# Mutating a minibinder against a ribosomal-protein-alanine N-acetyltransferase

The surface covered by this 80-residue minibinder spanned several strands and the neighbouring loops and helices of a Desulfobacterales ribosomal-protein-alanine N-acetyltransferase. It mixed hydrophobic patches with charged side chains and exposed backbone.

Target sequence: MESWRIMPITEEDIDQIIEIENDLFQKPWSRTSCLHELTCEGSYNFGIAFTDPDRPSQFIAYIFFRIIMDEMHLFRIGVAQKWQKKGFATYLFQQSIQIASEKGADTVYLEVRASNTPAISLYHKLGFRLIGKRPRYYPETNEDALVLMKQIDLTFSQSSAQIMPGQS

Starting binder: MKLTLTEQEEREYRRLKREAREAFRRNPDLPSVDYDVRLDDGRYRLEIFRLRSVDGRPPHFMARLYPPDFEDRDPEAIAV

Predicted starting complex, target first:
């Protein structure tokens, strides 16, 4: 009878996060980069994890983002392969946008590989729109980064984000 | 954890954005301008860049703030 919750990522969690990174990404973040994000001003780091008082938390998903002035910038989001396609990324991203909105952000920006059609489709469903590209941004493939933007609706920010992961 | 630019840091950030926009006007092929900045928790690299237009839209300017040793840039993987 395990339940999951959103919780801050701590240094003790980094090895699990790196295991997920290695499974998901051709170029996973280094441990050094993950640790730096935990300590940087304006950086926010959350995960979804199963918790048990008698065991270490087991992470399902994680997000790294920054808030600078009135802008939220997504840096990284990942979902462990076993838990994909169950709504966890969407839920975690929407909850993180709500947190950023409460801290005064009114826009969200992200970069995505032009070839990542599933992610682009998800971002469009979340209300993101293409605003430009960074040519040849990813040096290993010479792929463009598409830059997407969403305006946060501060008046109704809590009304559309309540679909819980793992439900049909 | 807090949204953390001081008023002085915010003014400097806005000043650097204006300076970078002028640099892009003088050199339209410049991909980005980097600045070393000091925030309360250390030194950072501020990258200011101009997005290439799509669909006839005006250019858009953005900034990214990087820690000194940050080299990872890979895209976000998302479960769909």
């Amino acid at each position: 009878m395990e339940s999951w919750r959103i919780m801050p990522i701590t240094e003790e969690d980094i090895d699990q996060i790196i295991e997920i990174e290695n499974d998901l990404f051709q170029k996973p973040w280094s441990r050094t980069s993950c640790l730096h994000e935990l300590t940087c001003e304006g950086s926010y780091n959350f995960g979804i994890a199963f918790t048990d008082p008698d065991r270490p938390s087991q992470f399902i998903a994680y997000i790294f983002f920054r808030i600078i002035m009135d802008e939220m910038h997504l840096f990284r989001i990942g979902v462990a392969q076993k838990w994909q396609k169950k709504g966890f990324a969407t839920y975690l991203f929407q909850q993180s946008i709500q947190i950023a909105s409460e801290k005064g952000a009114d826009t969200v920006y992200l970069e995505v590989r032009a070839s990542n059609t599933p992610a682009i489709s998800l971002y469009h469903k979340l209300g993101f729109r293409l605003i430009g590209k960074r040519p040849r941004y990813y040096p290993e493939t010479n792929e463009d980064a598409l830059v997407l933007m969403k305006q946060i609706d501060l008046t109704f920010s809590q009304s559309s984000a309540q679909i819980m992961p793992g439900q049909s | 954890m807090k949204l953390t630019l001081t008023e002085q840091e915010e003014r400097e950030y806005r000043r650097l954005k204006r300076e970078a926009r002028e640099a892009f006007r003088r050199n339209p092929d410049l991909p980005s301008v980097d600045y070393d900045v000091r925030l309360d928790d250390g030194r950072y690299r501020l990258e200011i860049f101009r997005l290439r237009s799509v669909d006839g839209r005006p250019p858009h300017f953005m900034a990214r703030l990087y820690p000194p040793d940050f080299e990872d840039r890979d895209p976000e993987a998302i479960a769909v």

Nothing was measured here: all structures and outcomes came from computational prediction. Each variant introduced binder mutations into the best design so far, called the parent.

## p.Asp41Gln and p.His60Arg

Binder loop residue Asp41 lay against the target's like-charged Glu41, while His60, in strand 3, touched target Ile131. Of the two designs, the variant was the better predicted binder, and it became the parent.

Gln41 and Arg60 kept the same partners. Relief of charge repulsion was a plausible reason, although neither mutation was tested alone.

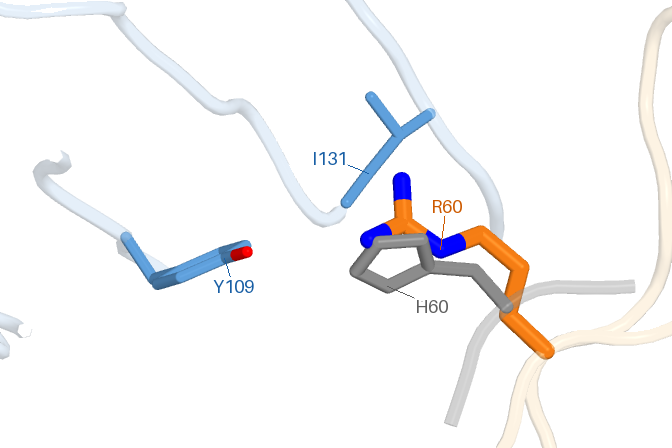
The p.His60Arg site with target Tyr109 and Ile131, showing the old side chain in gray, the new one in orange and target residues in blue. Dashes in these pictures mark polar contacts in a single prediction; the text goes by what most predictions agree on, which may be fewer bonds.

## p.Met1Arg, p.Val54Ile and p.Asp74Lys

Among these binder loop residues, Met1 contacted target Gly42 and Tyr44, and Val54 touched target Leu130, Gly132 and Lys133. Asp74 formed a salt bridge with target Lys27 but sat near Glu140. Predicted binding was judged about equivalent, so the parent stayed.

Arg1 lost target Tyr44 and Ile54 lost target Lys133. Lys74 gave up the salt bridge but reached the target's Pro139 and Tyr137 backbone. Gains and losses may have cancelled.

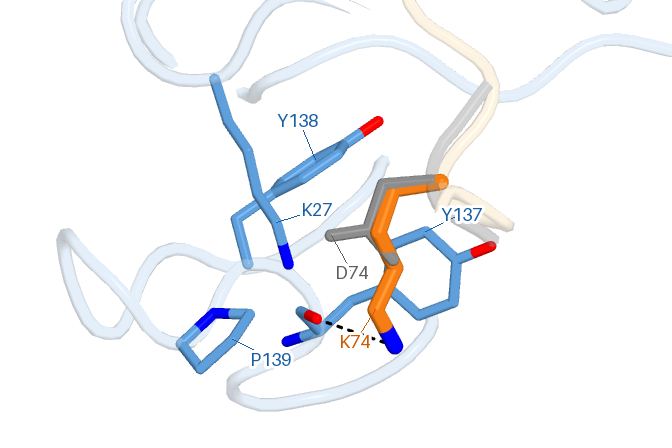
The p.Asp74Lys site with target Lys27, Tyr137, Tyr138 and Pro139.

## p.Tyr44Lys and p.Pro75Lys

The binder's Tyr44, in strand 2, rested on target Cys40. Its loop residue Pro75 sat against target Phe75 and Tyr137, with a backbone hydrogen bond to Tyr138. The variant was expected to bind far less avidly than the parent and was dropped.

The complex could not be modelled reliably, leaving no new contacts to interpret. Either lysine might have been a poor substitute for a ring.

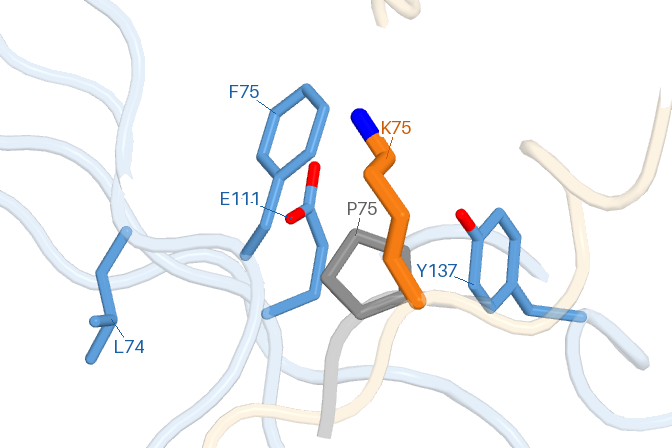
The p.Pro75Lys site with target Leu74, Phe75, Glu111 and Tyr137.

## p.Phe70Tyr, p.Asp74Lys and p.Ile78Asn

In the binder's C-terminal loop, Phe70 touched target Trp29, Ser33 and Glu37, and Asp74 paired with target Lys27 near Glu140. Ile78 contacted target Leu24, Phe25 and Ile77. The prediction favored the variant over the parent, and all three mutations were carried forward.

Tyr70 moved onto target His36, Lys74 lay along target Tyr137 to Pro139, and Asn78 hydrogen-bonded to the target's Asn116 and Leu24 backbone. Binder Arg73 also engaged target Trp29, Ser33 and His36. The new polar contacts may have helped, but no single mutation could be credited.

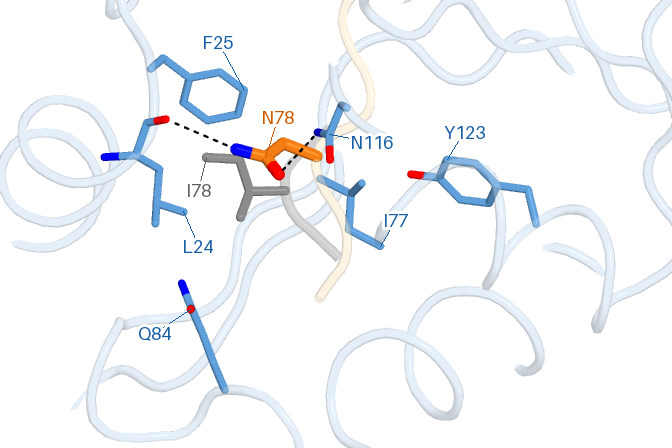
The p.Ile78Asn site with target Leu24, Phe25, Ile77, Gln84, Asn116 and Tyr123.

## p.Gly42Lys

The binder's Gly42, in strand 2, had no consistent target contact. Set against the parent, the variant's computed binding was about the same, and it was not kept.

Lys42 formed a salt bridge with target Glu41, while binder Arg73 lost its hydrogen bond to target His36. Salt bridges often barely repay the cost of displacing water, which may have applied here.

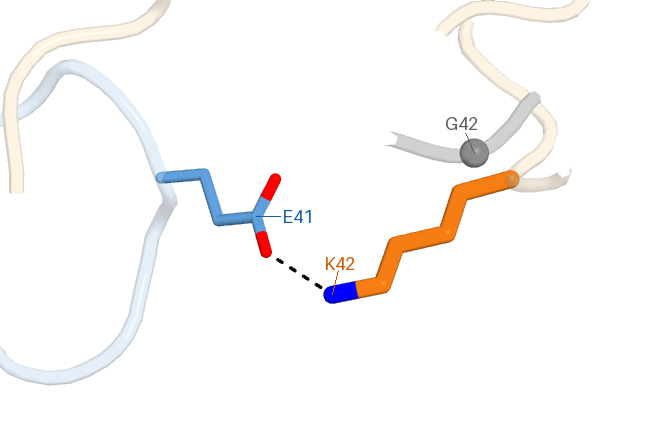
The p.Gly42Lys site with target Glu41.

## p.Met1Arg, p.Tyr44Lys and p.Arg64Tyr

Binder Met1 contacted target Thr39, Cys40 and Gly42, and binder Tyr44 grazed target Glu41. Arg64, in strand 3, hydrogen-bonded to target His73, lay on Phe75 and formed a salt bridge with Glu111, close to Arg134. This variant was predicted to bind much more weakly than the parent, which was retained.

No dependable placement of the binder emerged, so contacts could not explain the loss.

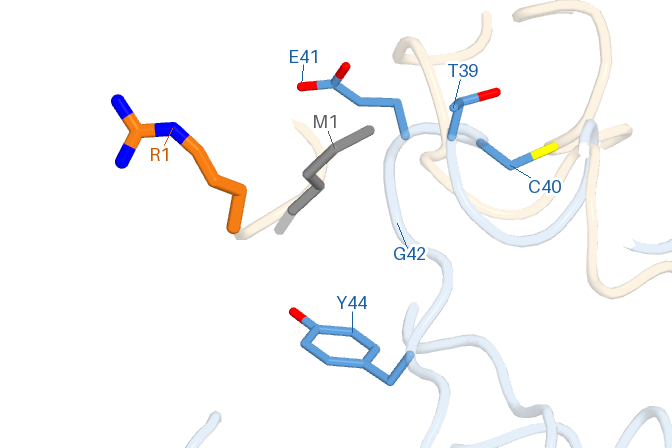
The p.Met1Arg site with target Thr39, Cys40, Glu41, Gly42 and Tyr44, the variant overlaid on the parent's pose.

## p.Arg64Tyr

Here only binder Arg64 changed, the partner of target His73, Phe75 and Glu111. Of the two designs, the parent was the better predicted binder and stayed.

Tyr64 touched the same residues and hydrogen-bonded to target Glu111, but the salt bridge was gone. Filling the space apparently could not replace the positive charge.

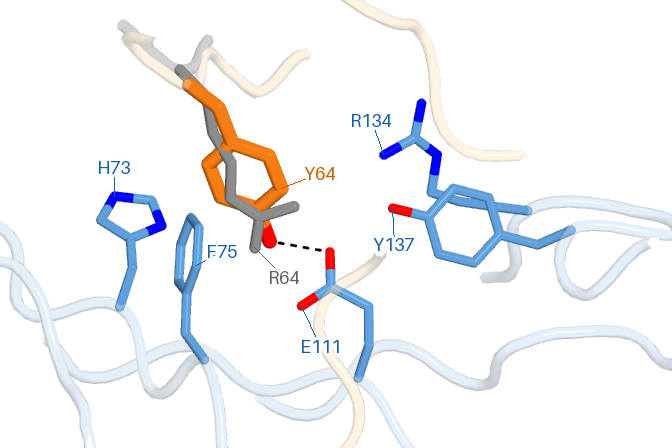
The p.Arg64Tyr site with target His73, Phe75, Glu111, Arg134 and Tyr137.

## p.Tyr44Lys and p.Arg64Tyr

Binder Tyr44 lightly touched target Glu41, while Arg64 paired with target Glu111. Modelled binding was judged far worse, and the variant was discarded.

Again the binder had no reliable placement. Since p.Arg64Tyr alone cost less, p.Tyr44Lys appeared responsible for the extra damage. Its slight target contact did not explain this; perhaps the tyrosine supported the binder's own fold.

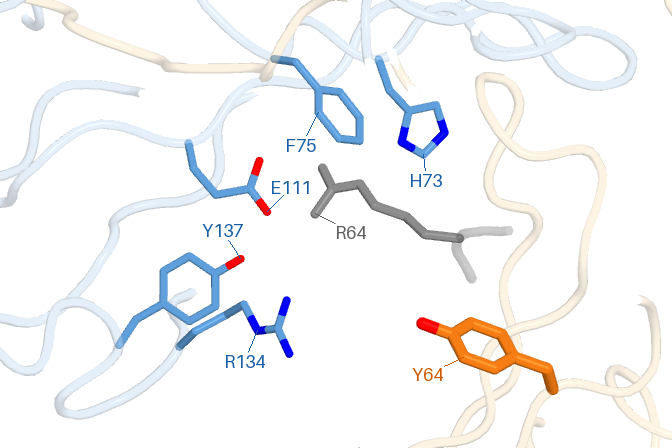
The p.Arg64Tyr site with target His73, Phe75, Glu111, Arg134 and Tyr137, the variant overlaid on the parent's pose.

## p.Arg64Asn

A short, neutral amide replaced the binder arginine that reached target His73, Phe75 and Glu111. The variant was expected to bind less avidly than the parent and was not adopted.

Asn64 kept only the hydrogen bond to target His73. Together with the tyrosine result, this suggested that the site needed a positive charge within reach of target Glu111.

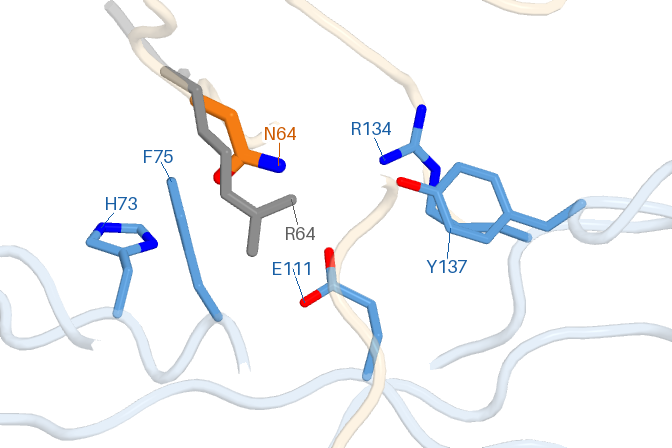
The p.Arg64Asn site with target His73, Phe75, Glu111, Arg134 and Tyr137.

## p.Val54Ile and p.Pro75Lys

Binder Val54 touched target Leu130, Gly132 and Lys133, while Pro75 nestled among target Phe75, Glu111 and Tyr137. The parent was by far the better predicted binder and remained in place.

Ile54 lost target Lys133, and Lys75 merely brushed target Tyr138. Lysine fitting poorly in proline's niche seemed the likelier cause, since p.Val54Ile had appeared in a neutral variant, but neither mutation was isolated.

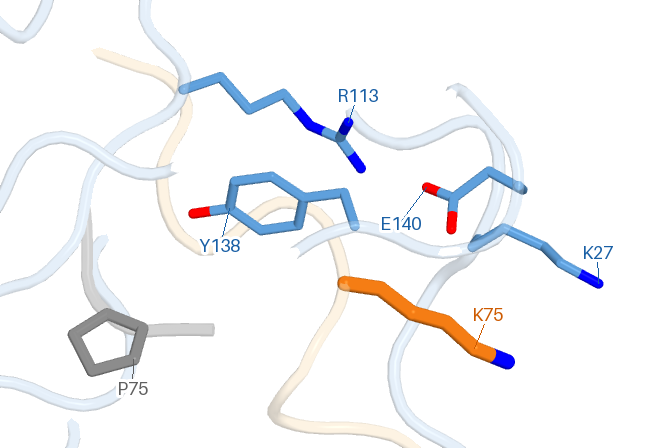
The p.Pro75Lys site with target Lys27, Arg113, Tyr138 and Glu140, the parent overlaid on the variant's pose.

## p.Glu10Ser and p.Gln41Asn

Glu10, in binder helix 1, leaned on target Met69, and Gln41 skimmed target Glu41. Predicted binding was judged comparable, leaving the parent unchanged.

Ser10 and Asn41 made only marginal contact with those partners, suggesting that side-chain length mattered little at these positions.

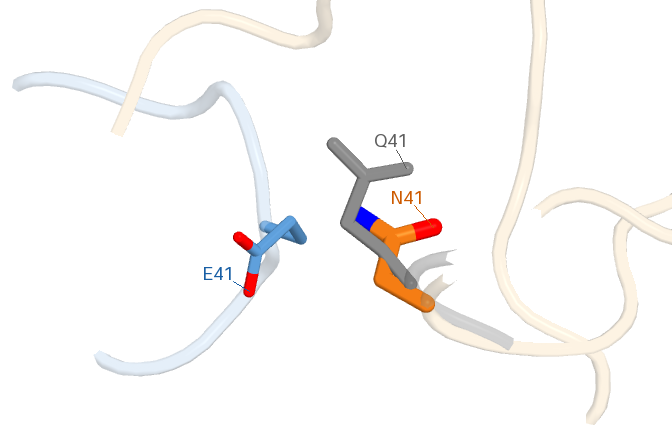
The p.Gln41Asn site with target Glu41.

## p.Arg52Glu and p.Val80Ala

Binder loop residue Arg52 paired backbones with the target's like-charged Lys133 and touched Pro135. Terminal Val80 touched target Gln84 and paired backbones with Lys85. The variant was expected to bind about as avidly as the parent and was not kept.

Glu52 preserved the backbone bond and packing, while Ala80 kept only glancing contacts. Either charge at position 52 mattered little, or a benefit was offset at the terminus.

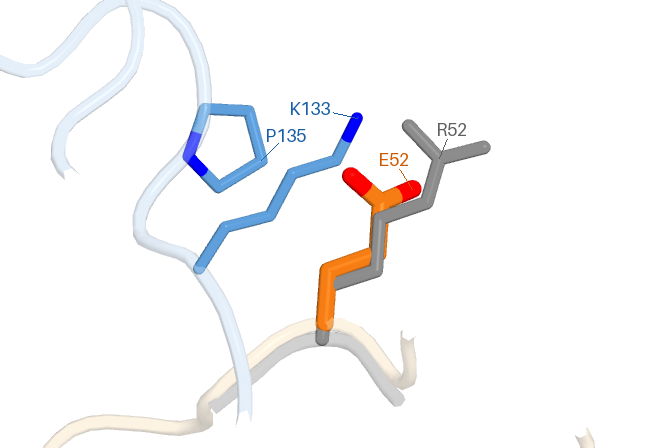
The p.Arg52Glu site with target Lys133 and Pro135.

## p.Glu10Val, p.Leu51Val and p.Leu65Ile

Binder Glu10 touched target Met69, and loop residue Leu51 covered target Ile131, Gly132 and Val147. Leu65, in strand 3, contacted target Arg66 and Ile68. Neither design was clearly the better predicted binder, so the parent stood.

Val10 had no steady contact, Val51 traded target Ile131 for Lys133, and Ile65 kept its partners. These sites seemed tolerant of modest changes in shape.

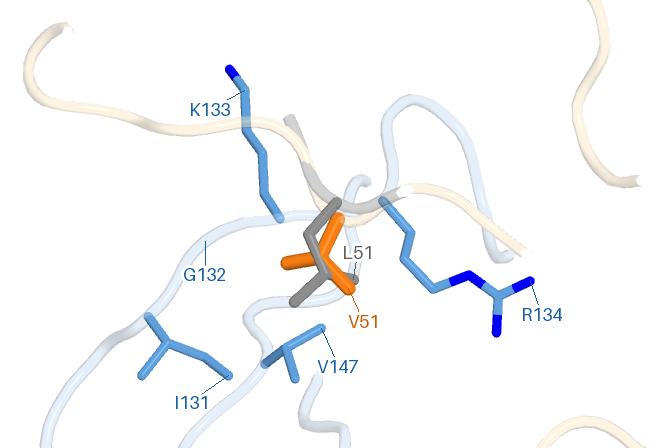
The p.Leu51Val site with target Ile131, Gly132, Lys133, Arg134 and Val147.

## p.Lys2Glu and p.Met62Leu

Lys2, in the binder's N-terminal loop, brushed target Gly42, Tyr44 and Lys103. Met62, in strand 3, rested on target Tyr109. Computed binding was judged better, and the variant became the parent.

Glu2 formed a salt bridge with target Lys103, Leu62 stayed on target Tyr109, and binder Gln41 gained a hydrogen bond to target Glu41. Charge complementarity was a reasonable explanation, although leucine may also have contributed.

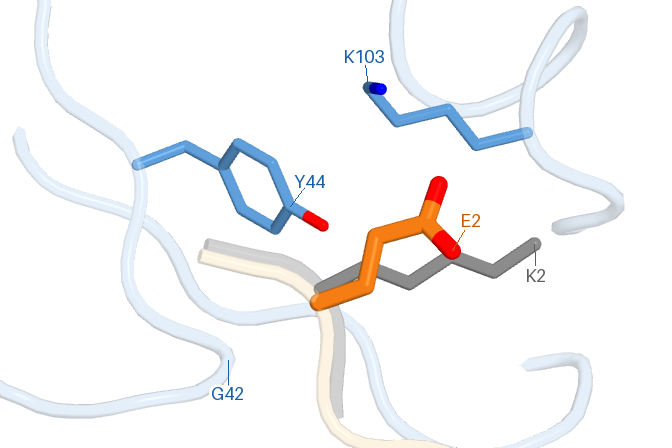
The p.Lys2Glu site with target Gly42, Tyr44 and Lys103.

## p.Pro75Val

Binder Pro75 sat among target Phe75, Glu111 and Tyr137, its backbone bonded to Tyr138. The variant was predicted to bind more avidly than the parent and was kept.

Val75 preserved those contacts and added a backbone hydrogen bond to target Tyr137. Valine is compact and nonpolar but, unlike proline, has a backbone NH, which may explain the gain. Elsewhere, binder Tyr70 gained target Glu37 and Cys40, while binder Glu76 lost a salt bridge with target Arg76.

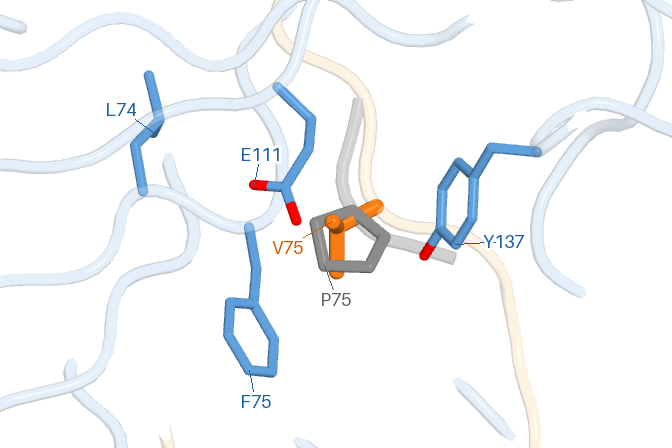
The p.Pro75Val site with target Leu74, Phe75, Glu111 and Tyr137.

## The resulting design and what the target wanted

The best design carried p.Lys2Glu, p.Asp41Gln, p.His60Arg, p.Met62Leu, p.Phe70Tyr, p.Asp74Lys, p.Pro75Val and p.Ile78Asn. Its predicted binding was far better than the starting binder's, with a confidently modelled interface.

Final binder: MELTLTEQEEREYRRLKREAREAFRRNPDLPSVDYDVRLDQGRYRLEIFRLRSVDGRPPRFLARLYPPDYEDRKVEANAV

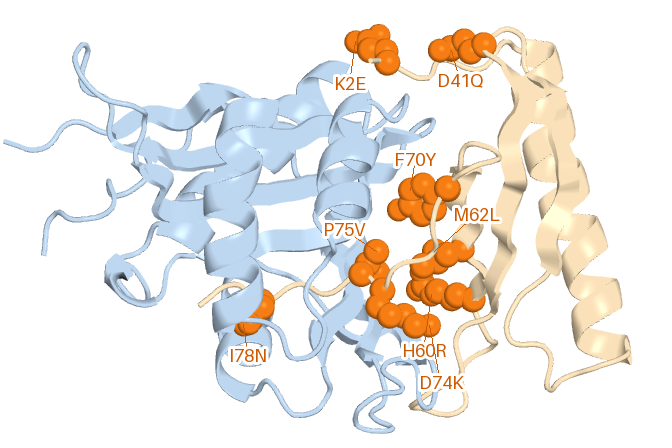
The final complex, with the target in pale blue, the binder in pale orange and side chains that differ from the start as orange spheres.

The predictions most clearly favored two binder residues: arginine at 64, reaching target Glu111, and compact, nonpolar valine at 75, against target Phe75 and Tyr137. With evidence only from combined mutations, they also favored an acid at 2 facing target Lys103, a neutral amide at 41 beside target Glu41, and a binder tail bearing Tyr70, Lys74 and Asn78. Hydrophobic binder residues at 51, 54, 62 and 65 covered the target's strands and appeared to tolerate conservative swaps, while position 52 kept its backbone bond with either charge.

The predictions argued against neutral replacements for binder Arg64, and against every variant with lysine at binder position 44 or 75. They favored keeping the binder's Tyr44, even though it made little contact with the target.